Side-chain changes in an antibody Fv directed at a Bacillales GNAT-family acetyltransferase

The surface covered by the binder comprised a tyrosine-rich set of strands, adjoining loop residues, and a helical face with both charged and hydrophobic side chains. It belonged to an acetyltransferase (GNAT) family protein from Bacillales. All structures and binding effects described here were computed, not measured.

Target sequence: MEIYFSPEIINPESQILNVVDQNQKAVGYLAIIFTEKKAYVYGHLEDEGVREDFKDLITPYLQGIAKSKTNLELYSYIATGGKN

Starting Fv sequence: VH: QVQLVQSGAEVKKPGASVKVSCKASGYTSTLAITEWVRQAPRQGLEWMGEISILFGKARLNQKFKDRVTMTRDTSTSTVYMELSSLRSEDTAVYYCARLEIMSRSIYWGQGTLVTVSS VL: DIVMTQTPLSLSVTPGQPASISCRSSQSLDDDFFITLFYWYLHKPGQPPQLLIYEISNRASGVPDRFSGSGSGTDFTLKISRVEAEDVGVYYCMQGTYYPHTFGGGTKVEIK

Here is the predicted structure of the unmutated complex.
């Protein structure tokens, strides 16, 4: 499955991102909050397949951000599965 | 420091609904999750579902199918859990628990006894 | 659903002696990127559950250092280095990584 970020809010210290598939269907969502020394990633992913693909999406995204910020400690609170 | 105060005990008949409130006070943030957990007499803890305060989205235990609804009111810092089509086996103490993600802290309400009897 | 299996079901301990509680999940909770959302609670009659350990091994605020958590994969352990009378109650493990979140069946700890 190919997945992409679809931004809702992008600010220097906070981001809200949808995770969508190639058909623009939402398969997850997250918030990233930056403090002075930490990055918090909080959200939900639709299933285990999305969870595995998400690592390949978020890792280079965070690496790009880390080039502009030093030594952030990462916290990820992401749950997977379930229905509304 | 966050305190959660739940609504009072309720006695219901089978087939009715109950709505339990959970009001948060103190140093809260929107980056929080409120979970609902119940314990029937002589049983273990059972997760019912949760609601994200930031996103307003709920994830529910399918055991309850469409009988449970969770909502939040950010203006009053209150979360609600409503359980419909009550059965005698729904007699339990119902707890709310709030995870404050940035402090990595979990706070519990005092519990609400719901008794379902004919 | 992820089944969380606790052993033993009950434990009778002489004060001052160590205790160990095991929790096994029906599938791995490991992740090399995401925090494993695994918790230990103590539930005493008439009180809400008390958080002891969060994210496998971190003690919650106000929890004595005689409590420690460890584990990975499917196997998790709560240890009490010296059991005291106030430690009596039912201990539960819980996972929050996958929906539905699930608790273990509980381990009753009593003083001998």
């Amino acid at each position: 499955m190919e997945i992409y970020f679809s931004p809702e809010i992008i600010n220097p210290e906070s981001q809200i991102l949808n995770v969508v598939d190639q058909n623009q269907k939402a398969v997850g969502y997250l918030a990233i909050i930056f403090t002075e020394k930490k990055a918090y990633v909080y959200g939900h992913l639709e299933d285990e397949g999305v969870r595995e693909d998400f690592k390949d999406l978020i890792t280079p995204y965070l690496q790009g951000i880390a080039k502009s910020k030093t030594n952030l400690e990462l916290y990820s609170y992401i749950a997977t599965g379930g229905k509304n | 420091q966050v305190q959660l105060v739940q609504s009072g005990a309720e006695v219901k008949k089978p087939g009715a609904s109950v709505k339990v409130s959970c009001k948060a006070s103190g140093y809260t943030s929107t980056l929080a999750i409120t979970e609902w957990v119940r314990q029937a007499p002589r049983q273990g803890l059972e997760w019912m579902g949760e609601i994200s305060i930031l996103f307003g989205k709920a994830r529910l235990n399918q055991k309850f199918k469409d009988r449970v609804t969770m909502t939040r009111d950010t203006s009053t810092s209150t979360v609600y859990m409503e359980l419909s089509s009550l059965r005698s086996e729904d007699t339990a103490v119902y707890y709310c628990a709030r995870l404050e993600i940035m402090s990595r802290s979990i706070y519990w309400g005092q519990g609400t006894l719901v008794t379902v009897s004919s | 659903d992820i089944v969380m299996t606790q052993t033993p079901l009950s434990l009778s301990v002489t004060p001052g002696q160590p205790a160990s509680i095991s929790c096994r999940s029906s599938q791995s909770l490991d992740d090399d990127f995401f925090i494993t959302l695994f918790y230990w609670y103590l539930h005493k009659p008439g009180q809400p559950p008390q958080l002891l350990i969060y994210e496998i091994s971190n003690r919650a605020s106000g929890v004595p250092d005689r409590f420690s958590g460890s584990g990975s994969g499917t196997d998790f352990t709560l240890k009490i280095s010296r059991v005291e009378a106030e430690d009596v109650g039912v201990y539960y493990c819980m996972q929050g990584t996958y929906y539905p979140h699930t608790f273990g069946g509980g381990t009753k700890v009593e003083i001998k």

Numbering was sequential along each chain rather than by an antibody scheme. Binder residues are marked heavy or light, and all others belong to the target. Each variant was built on and compared with the incumbent, the best design up to that point.

The first variant combined heavy Ser103Glu with light Phe33Ile. The serine, in CDR-H3, had no lasting contact with the target. The phenylalanine, in CDR-L1, lay against Lys55, Ile58 and Leu74 and hydrogen-bonded to Ser76 through its backbone. The variant showed better predicted binding and became the incumbent. Light Ile33 touched only Lys55, while neighbouring light Phe34 took over Ile58 and Leu74, and heavy Glu103 found no steady partner. The smaller side chain may have made room for the adjacent ring, although neither change was tested alone.

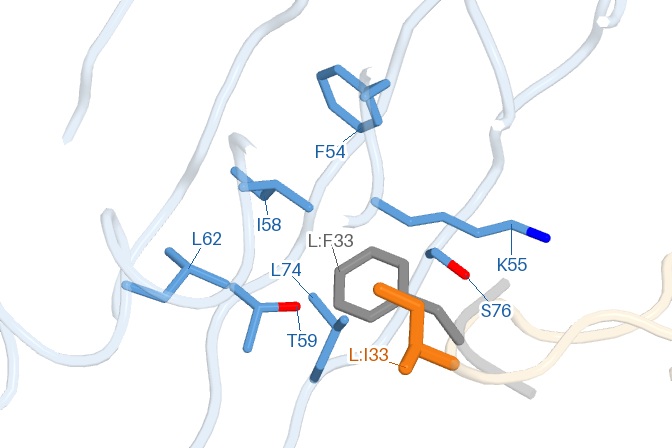
Light Phe33Ile near target Lys55, Ile58 and Leu74, with the old side chain in gray, the new one in orange and target residues in blue. Throughout, dashed lines are the polar contacts of just the one model drawn; the discussion ignores those that don't recur across predictions.

Heavy Met102Pro replaced a CDR-H3 methionine that rested on target Ile33 and Tyr40. Carrying this change, the binder was predicted to attach far less firmly, and the incumbent stood. The complex could not be modelled reliably. Proline lacks methionine's reach and restricts the backbone, so lost packing, a distorted loop or both may have been responsible.

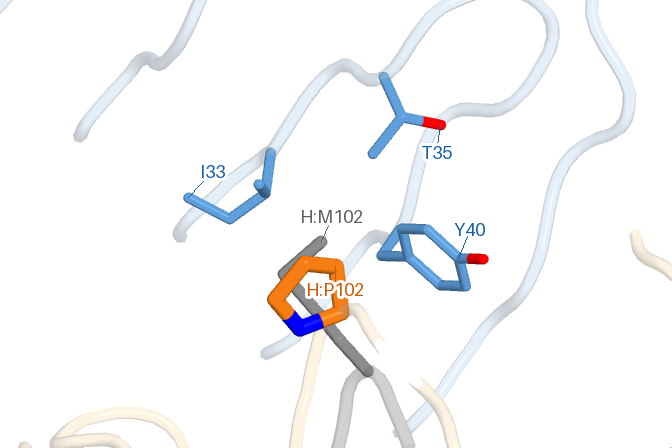
Heavy Met102Pro with target Ile33, Thr35 and Tyr40.

Heavy Leu99Gly/Arg104Ser altered CDR-H3 where the leucine met Tyr77 and the arginine lay along Tyr75. Against the incumbent, this variant lost heavily on predicted affinity and was set aside. Its position on the target was uncertain. Shortening both side chains plausibly uncovered the tyrosines, and glycine may also have loosened the loop.

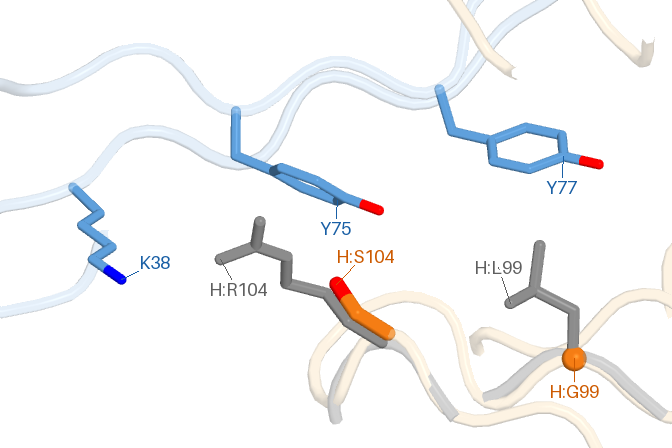
Heavy Leu99Gly/Arg104Ser laid onto the earlier design's pose, with target Lys38, Tyr75 and Tyr77.

In light Asp31Val/Glu55Met, the original CDR-L1 aspartate formed salt bridges with helical Arg51 and Lys55, whereas the CDR-L2 glutamate had no persistent partner. With these changes, affinity was expected to decrease, and they were not kept. Light Val31 touched Arg51 and light Met55 reached Tyr77, but light Phe34 lost contact with Lys55 and Leu74. The new packing probably did not make up for the lost charge pairing.

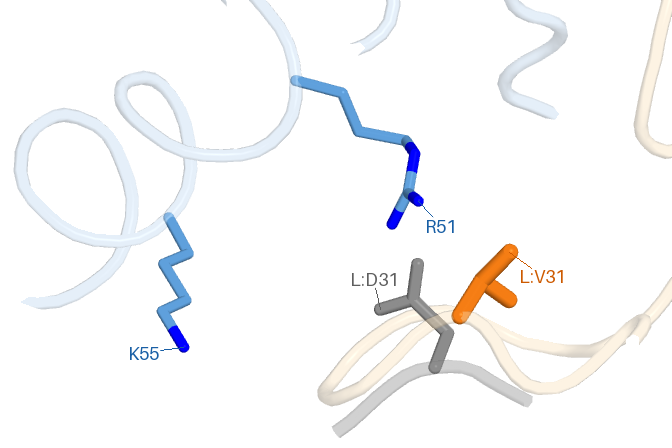
Light Asp31Val with target Arg51 and Lys55.

Heavy Ala58Val was paired with light Tyr99Arg. The CDR-H2 alanine only grazed Asn84, while the CDR-L3 tyrosine contacted His44, Ala79 and Gly81 and shared a backbone hydrogen bond with Thr80. Our model estimated that the pair greatly diminished binding, so the incumbent remained. Heavy Val58 stayed at the fringe, by Lys83 and Asn84. Light Arg99 retained only Ala79, and both it and light Thr97 lost their backbone bonds to Thr80. A long, charged side chain may have disturbed the alignment of CDR-L3 with this strand.

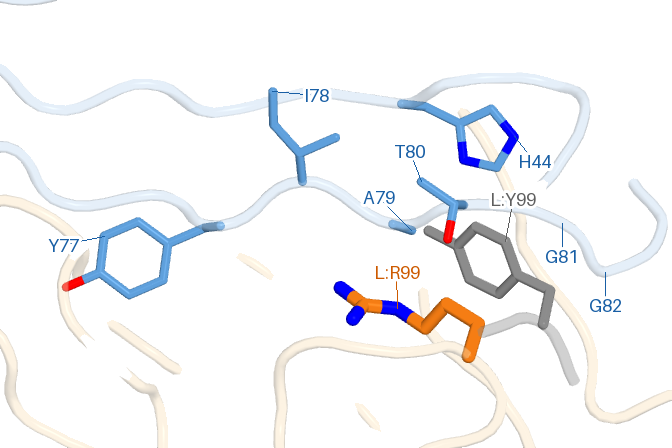
Light Tyr99Arg with target His44, Ala79, Thr80 and Gly81.

Light Glu55Trp/Tyr98His exchanged the unpartnered CDR-L2 glutamate and a CDR-L3 tyrosine that hydrogen-bonded to Glu48 and leaned on both Glu48 and Thr80. The computed outcome was a strongly destabilized complex, and the variant was dropped. No dependable structure emerged. Histidine may have been too short to stand in for tyrosine, or tryptophan too bulky for its site.

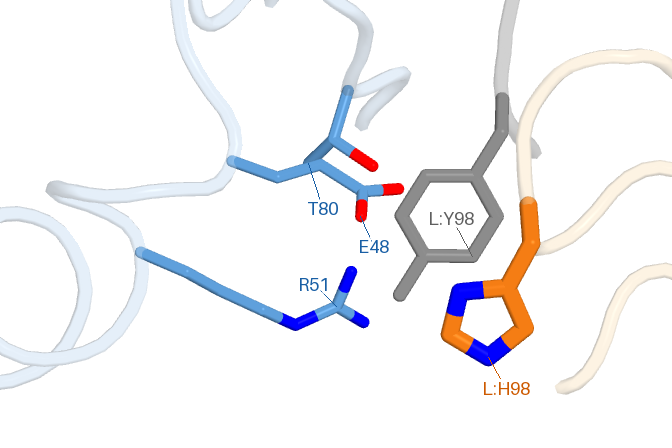
Light Tyr98His with target Glu48, Arg51 and Thr80.

Heavy Ile101Met and light Leu37Arg replaced a CDR-H3 isoleucine lying on Tyr42 and a CDR-L1 leucine lying on Tyr77. The variant showed poorer predicted binding and was not adopted. Heavy Met101 spanned Tyr42 and Tyr77, and light Arg37 still met Tyr77, so the direct contacts did not explain the decline. Nearby, heavy Ile33 left Tyr77 and heavy Met102 left target Ile33, which suggested disturbed packing around the changes.

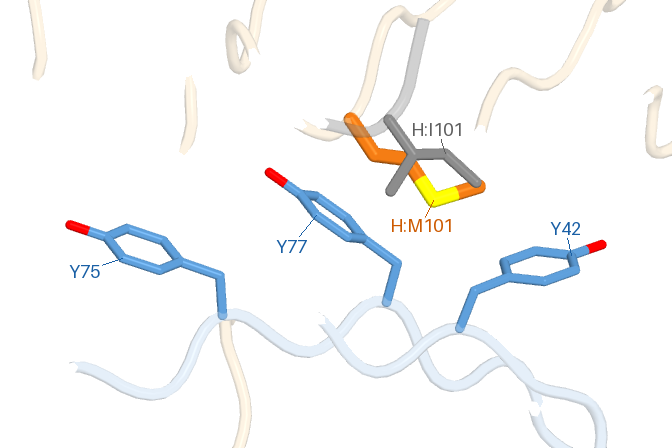
Heavy Ile101Met with target Tyr42, Tyr75 and Tyr77.

Light Asp31Tyr/Tyr39Glu substituted the aspartate that bridged Arg51 and Lys55, together with a CDR-L1 tyrosine in marginal contact with Tyr77. With this pair, the binder was predicted to hold the target much less firmly, and the incumbent was retained. Light Tyr31 lay against Arg51 and Ile78 and hydrogen-bonded to Thr80, while light Glu39 made no stable contact. As with valine, new contacts apparently could not replace the salt bridges, although the glutamate may have carried its own cost.

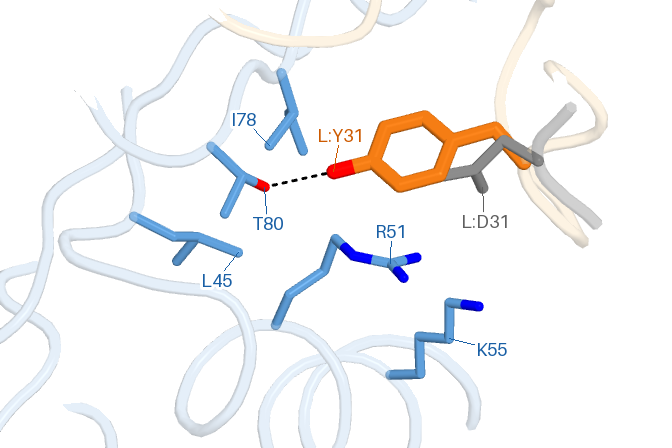
Light Asp31Tyr with target Arg51, Lys55, Ile78 and Thr80.

Light Ile33Val/Tyr99Leu involved the isoleucine beside Lys55 and the tyrosine that covered His44, Ala79 and Gly81 while bonding to the Thr80 backbone. This variant won on predicted affinity and replaced the incumbent. Light Val33 still touched Lys55, and adjacent light Asp32 gained a salt bridge to that lysine. Light Leu99 gave up His44 but kept Ala79, Gly81 and the Thr80 bond. A compact nonpolar side chain may have suited these small target residues, and the added charge pairing may have helped, but the contributions could not be separated.

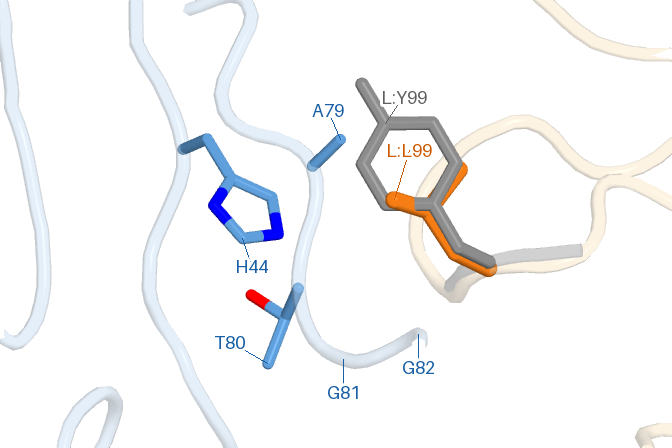
Light Tyr99Leu with target His44, Ala79, Thr80 and Gly81.

Light Ile35Thr changed a CDR-L1 residue whose side chain met Tyr75 and whose backbone hydrogen-bonded to Ser76. Affinity was expected to stay about the same, and isoleucine was retained. The threonine lost Tyr75 but added hydrogen bonds to the side chain and backbone of Ser76. Polar bonding seemed to compensate roughly for hydrophobic packing at this strand.

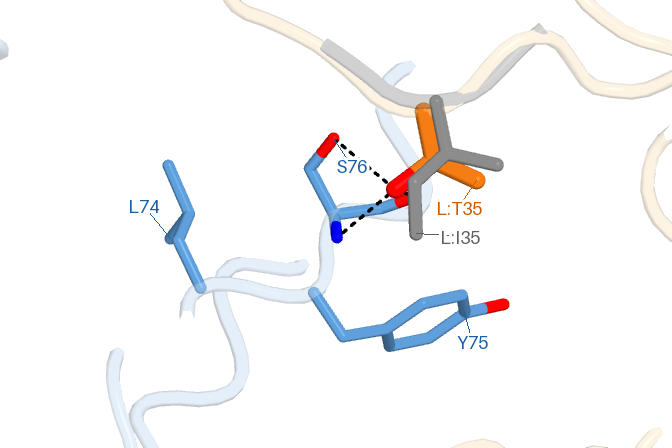
Light Ile35Thr with target Leu74, Tyr75 and Ser76.

Heavy Ile101Leu/Met102Leu placed leucines where isoleucine now contacted Tyr42 and Tyr77 and methionine contacted target Ile33 and Tyr40. Our model estimated that binding fell sharply, and neither change was carried forward. The binder could not be placed with confidence. Both positions remained hydrophobic, so side-chain shape probably mattered at one or both.

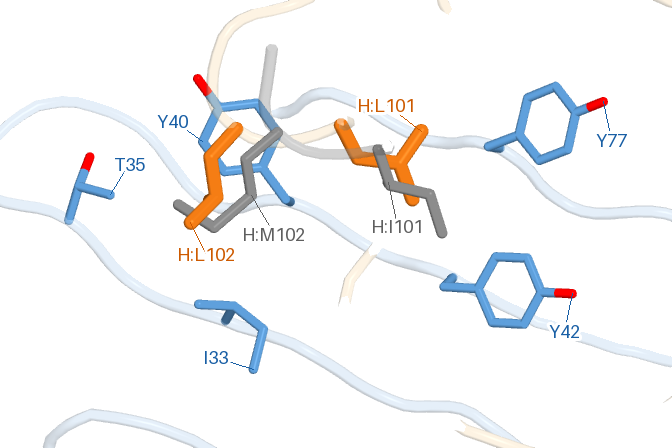
Heavy Ile101Leu/Met102Leu with target Ile33, Tyr40, Tyr42 and Tyr77.

Heavy Ile101Tyr and light Tyr39Leu changed the same isoleucine on Tyr42 and Tyr77, along with the tyrosine at the edge of Tyr77. The predicted result was a much less stable complex, leaving the incumbent in place. No trustworthy arrangement of the partners was obtained. A large ring at heavy position 101 might have crowded the target's tyrosines, though loss of light Tyr39 could also have contributed.

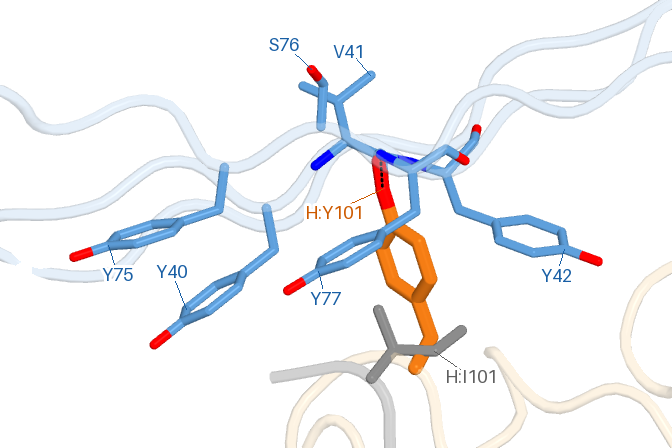
Heavy Ile101Tyr with target Tyr40, Tyr42, Tyr75 and Tyr77.

Light Val33Glu/Leu37Phe replaced the CDR-L1 residues resting on Lys55 and Tyr77, respectively. The variant showed far poorer computed binding and was discarded. Its contacts could not be assigned reliably. Although glutamate could in principle pair with lysine, it may have been repelled by light Asp31 and light Asp32, or the phenylalanine may have overfilled the space beside Tyr77.

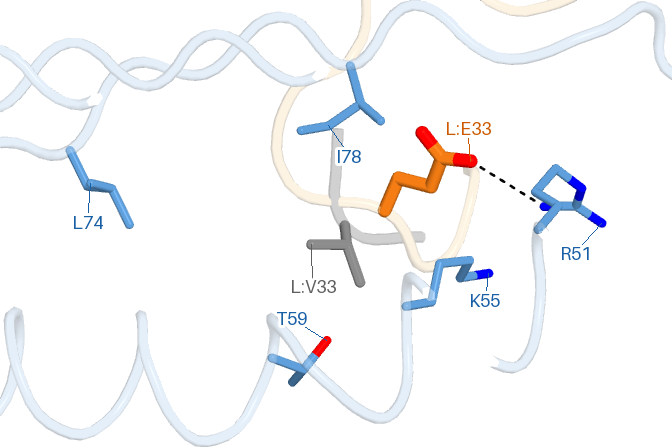
Light Val33Glu with target Arg51, Lys55 and Leu74.

Heavy Ile33Leu was combined with light Leu99Tyr. The CDR-H1 isoleucine touched Tyr42 and Tyr77, and the CDR-L3 leucine lay over Ala79 and Gly81 with its backbone bonded to Thr80. Carrying both changes, the binder was expected to attach less firmly, and the incumbent stood. Heavy Leu33 kept only Tyr42, while light Tyr99 regained His44 and preserved the leucine's contacts. The result was consistent with a preference for leucine at light position 99, but lost heavy-chain packing on Tyr77 was another possible cause.

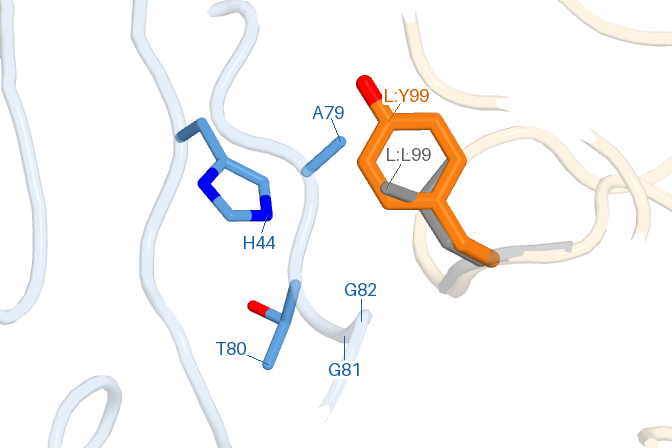
Light Leu99Tyr with target His44, Ala79, Thr80 and Gly81.

Heavy Leu99Phe/Ile101Val enlarged a CDR-H3 residue on Tyr77 and shortened the one spanning Tyr42 and Tyr77. The variant roughly tied with the incumbent on predicted affinity and did not displace it. Both new side chains met Tyr77. Heavy Val101 no longer reached Tyr42, but heavy Ser52 now packed there, so gains and losses may have balanced. Valine shares isoleucine's branching near the backbone, which might explain why this variant fared better than those with methionine, leucine or tyrosine at that position.

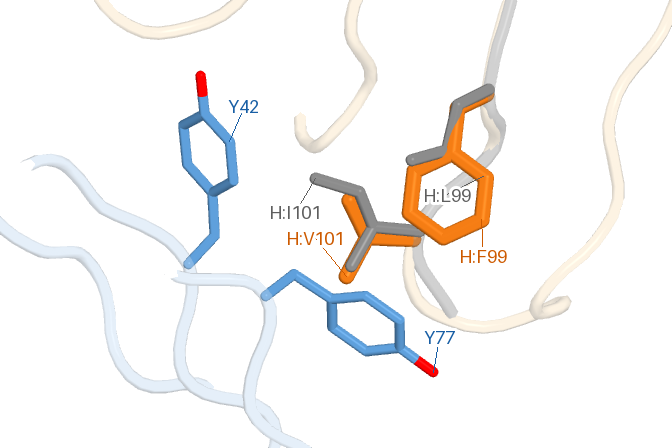
Heavy Leu99Phe/Ile101Val with target Tyr42 and Tyr77.

Light Gly96Arg added a side chain at a CDR-L3 position that had only brushed Ala79. With this change, affinity was predicted to increase, and the variant became the incumbent. The arginine lay against Tyr77, and light Tyr98 recovered its hydrogen bond to Glu48, although heavy Arg104 lost its bond to Tyr75. The gain belonged to this change alone and probably arose from fuller coverage of Tyr77, since arginine's long chain and flat cationic tip suit aromatic rings.

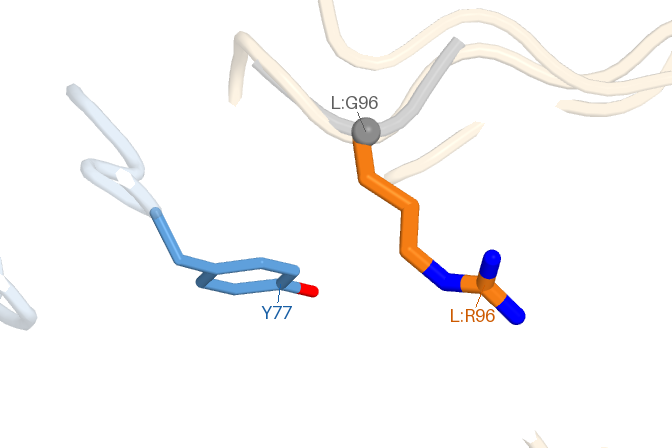
Light Gly96Arg with target Tyr77.

Heavy Arg59Ala and light Tyr39Leu replaced a CDR-H2 arginine that lay against and hydrogen-bonded to His44, and the tyrosine bordering Tyr77. Our model estimated that the pair severely weakened binding, and it was not kept. Neither new residue held a contact, and both heavy Ile33 and light Arg96 lost Tyr77. Losing His44 was a plausible cause. However, every variant lacking light Tyr39 fared much worse, so that residue may have supported its neighbours.

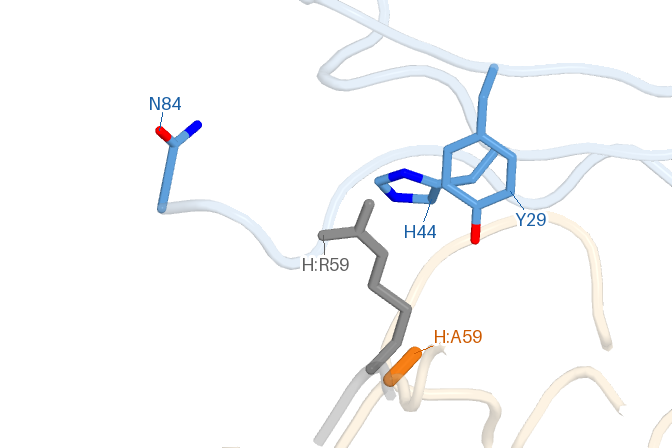
Heavy Arg59Ala with target Tyr29, His44 and Asn84.

The best design overall was the light Gly96Arg variant, which differed from the start by heavy Ser103Glu and light Phe33Val/Gly96Arg/Tyr99Leu. It was predicted to bind far better than the starting Fv, and its interface was modelled with confidence.

Final Fv sequence: VH: QVQLVQSGAEVKKPGASVKVSCKASGYTSTLAITEWVRQAPRQGLEWMGEISILFGKARLNQKFKDRVTMTRDTSTSTVYMELSSLRSEDTAVYYCARLEIMERSIYWGQGTLVTVSS VL: DIVMTQTPLSLSVTPGQPASISCRSSQSLDDDVFITLFYWYLHKPGQPPQLLIYEISNRASGVPDRFSGSGSGTDFTLKISRVEAEDVGVYYCMQRTYLPHTFGGGTKVEIK

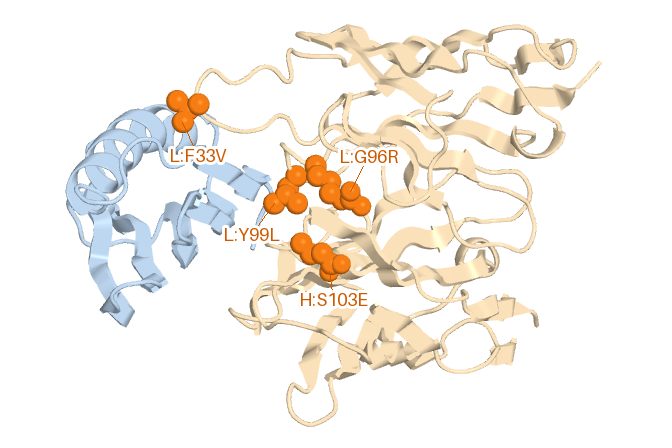
The whole final complex, with the target in pale blue, the binder in pale orange and side chains that differ from the start as orange spheres.

Taken together, the predictions favored closely fitted coverage of the target's strand tyrosines. Heavy Ile33, heavy Leu99, heavy Ile101, light Leu37 and light Arg96 surrounded Tyr77. Both isoleucines also met Tyr42, as did heavy Phe55, while heavy Met102 covered Tyr40 and heavy Arg59 engaged His44. At the helix, the predictions favored aspartate at light position 31 for Arg51 and Lys55, with a small aliphatic residue at light position 33 beside the ring of light Phe34. Along Ala79 to Gly81, they favored leucine at light position 99 and intact backbone bonds to Thr80, with light Tyr98 next to Glu48. Light position 35 accepted either isoleucine or threonine.

The predictions disfavored proline at heavy position 102. With less certainty, because the changes came in pairs, they also disfavored trimming the CDR-H3 side chains, abandoning beta branching at heavy position 101, removing the charge at light position 31, adding charge at light positions 33, 37 or 99, and replacing heavy Arg59, light Tyr39 or light Tyr98.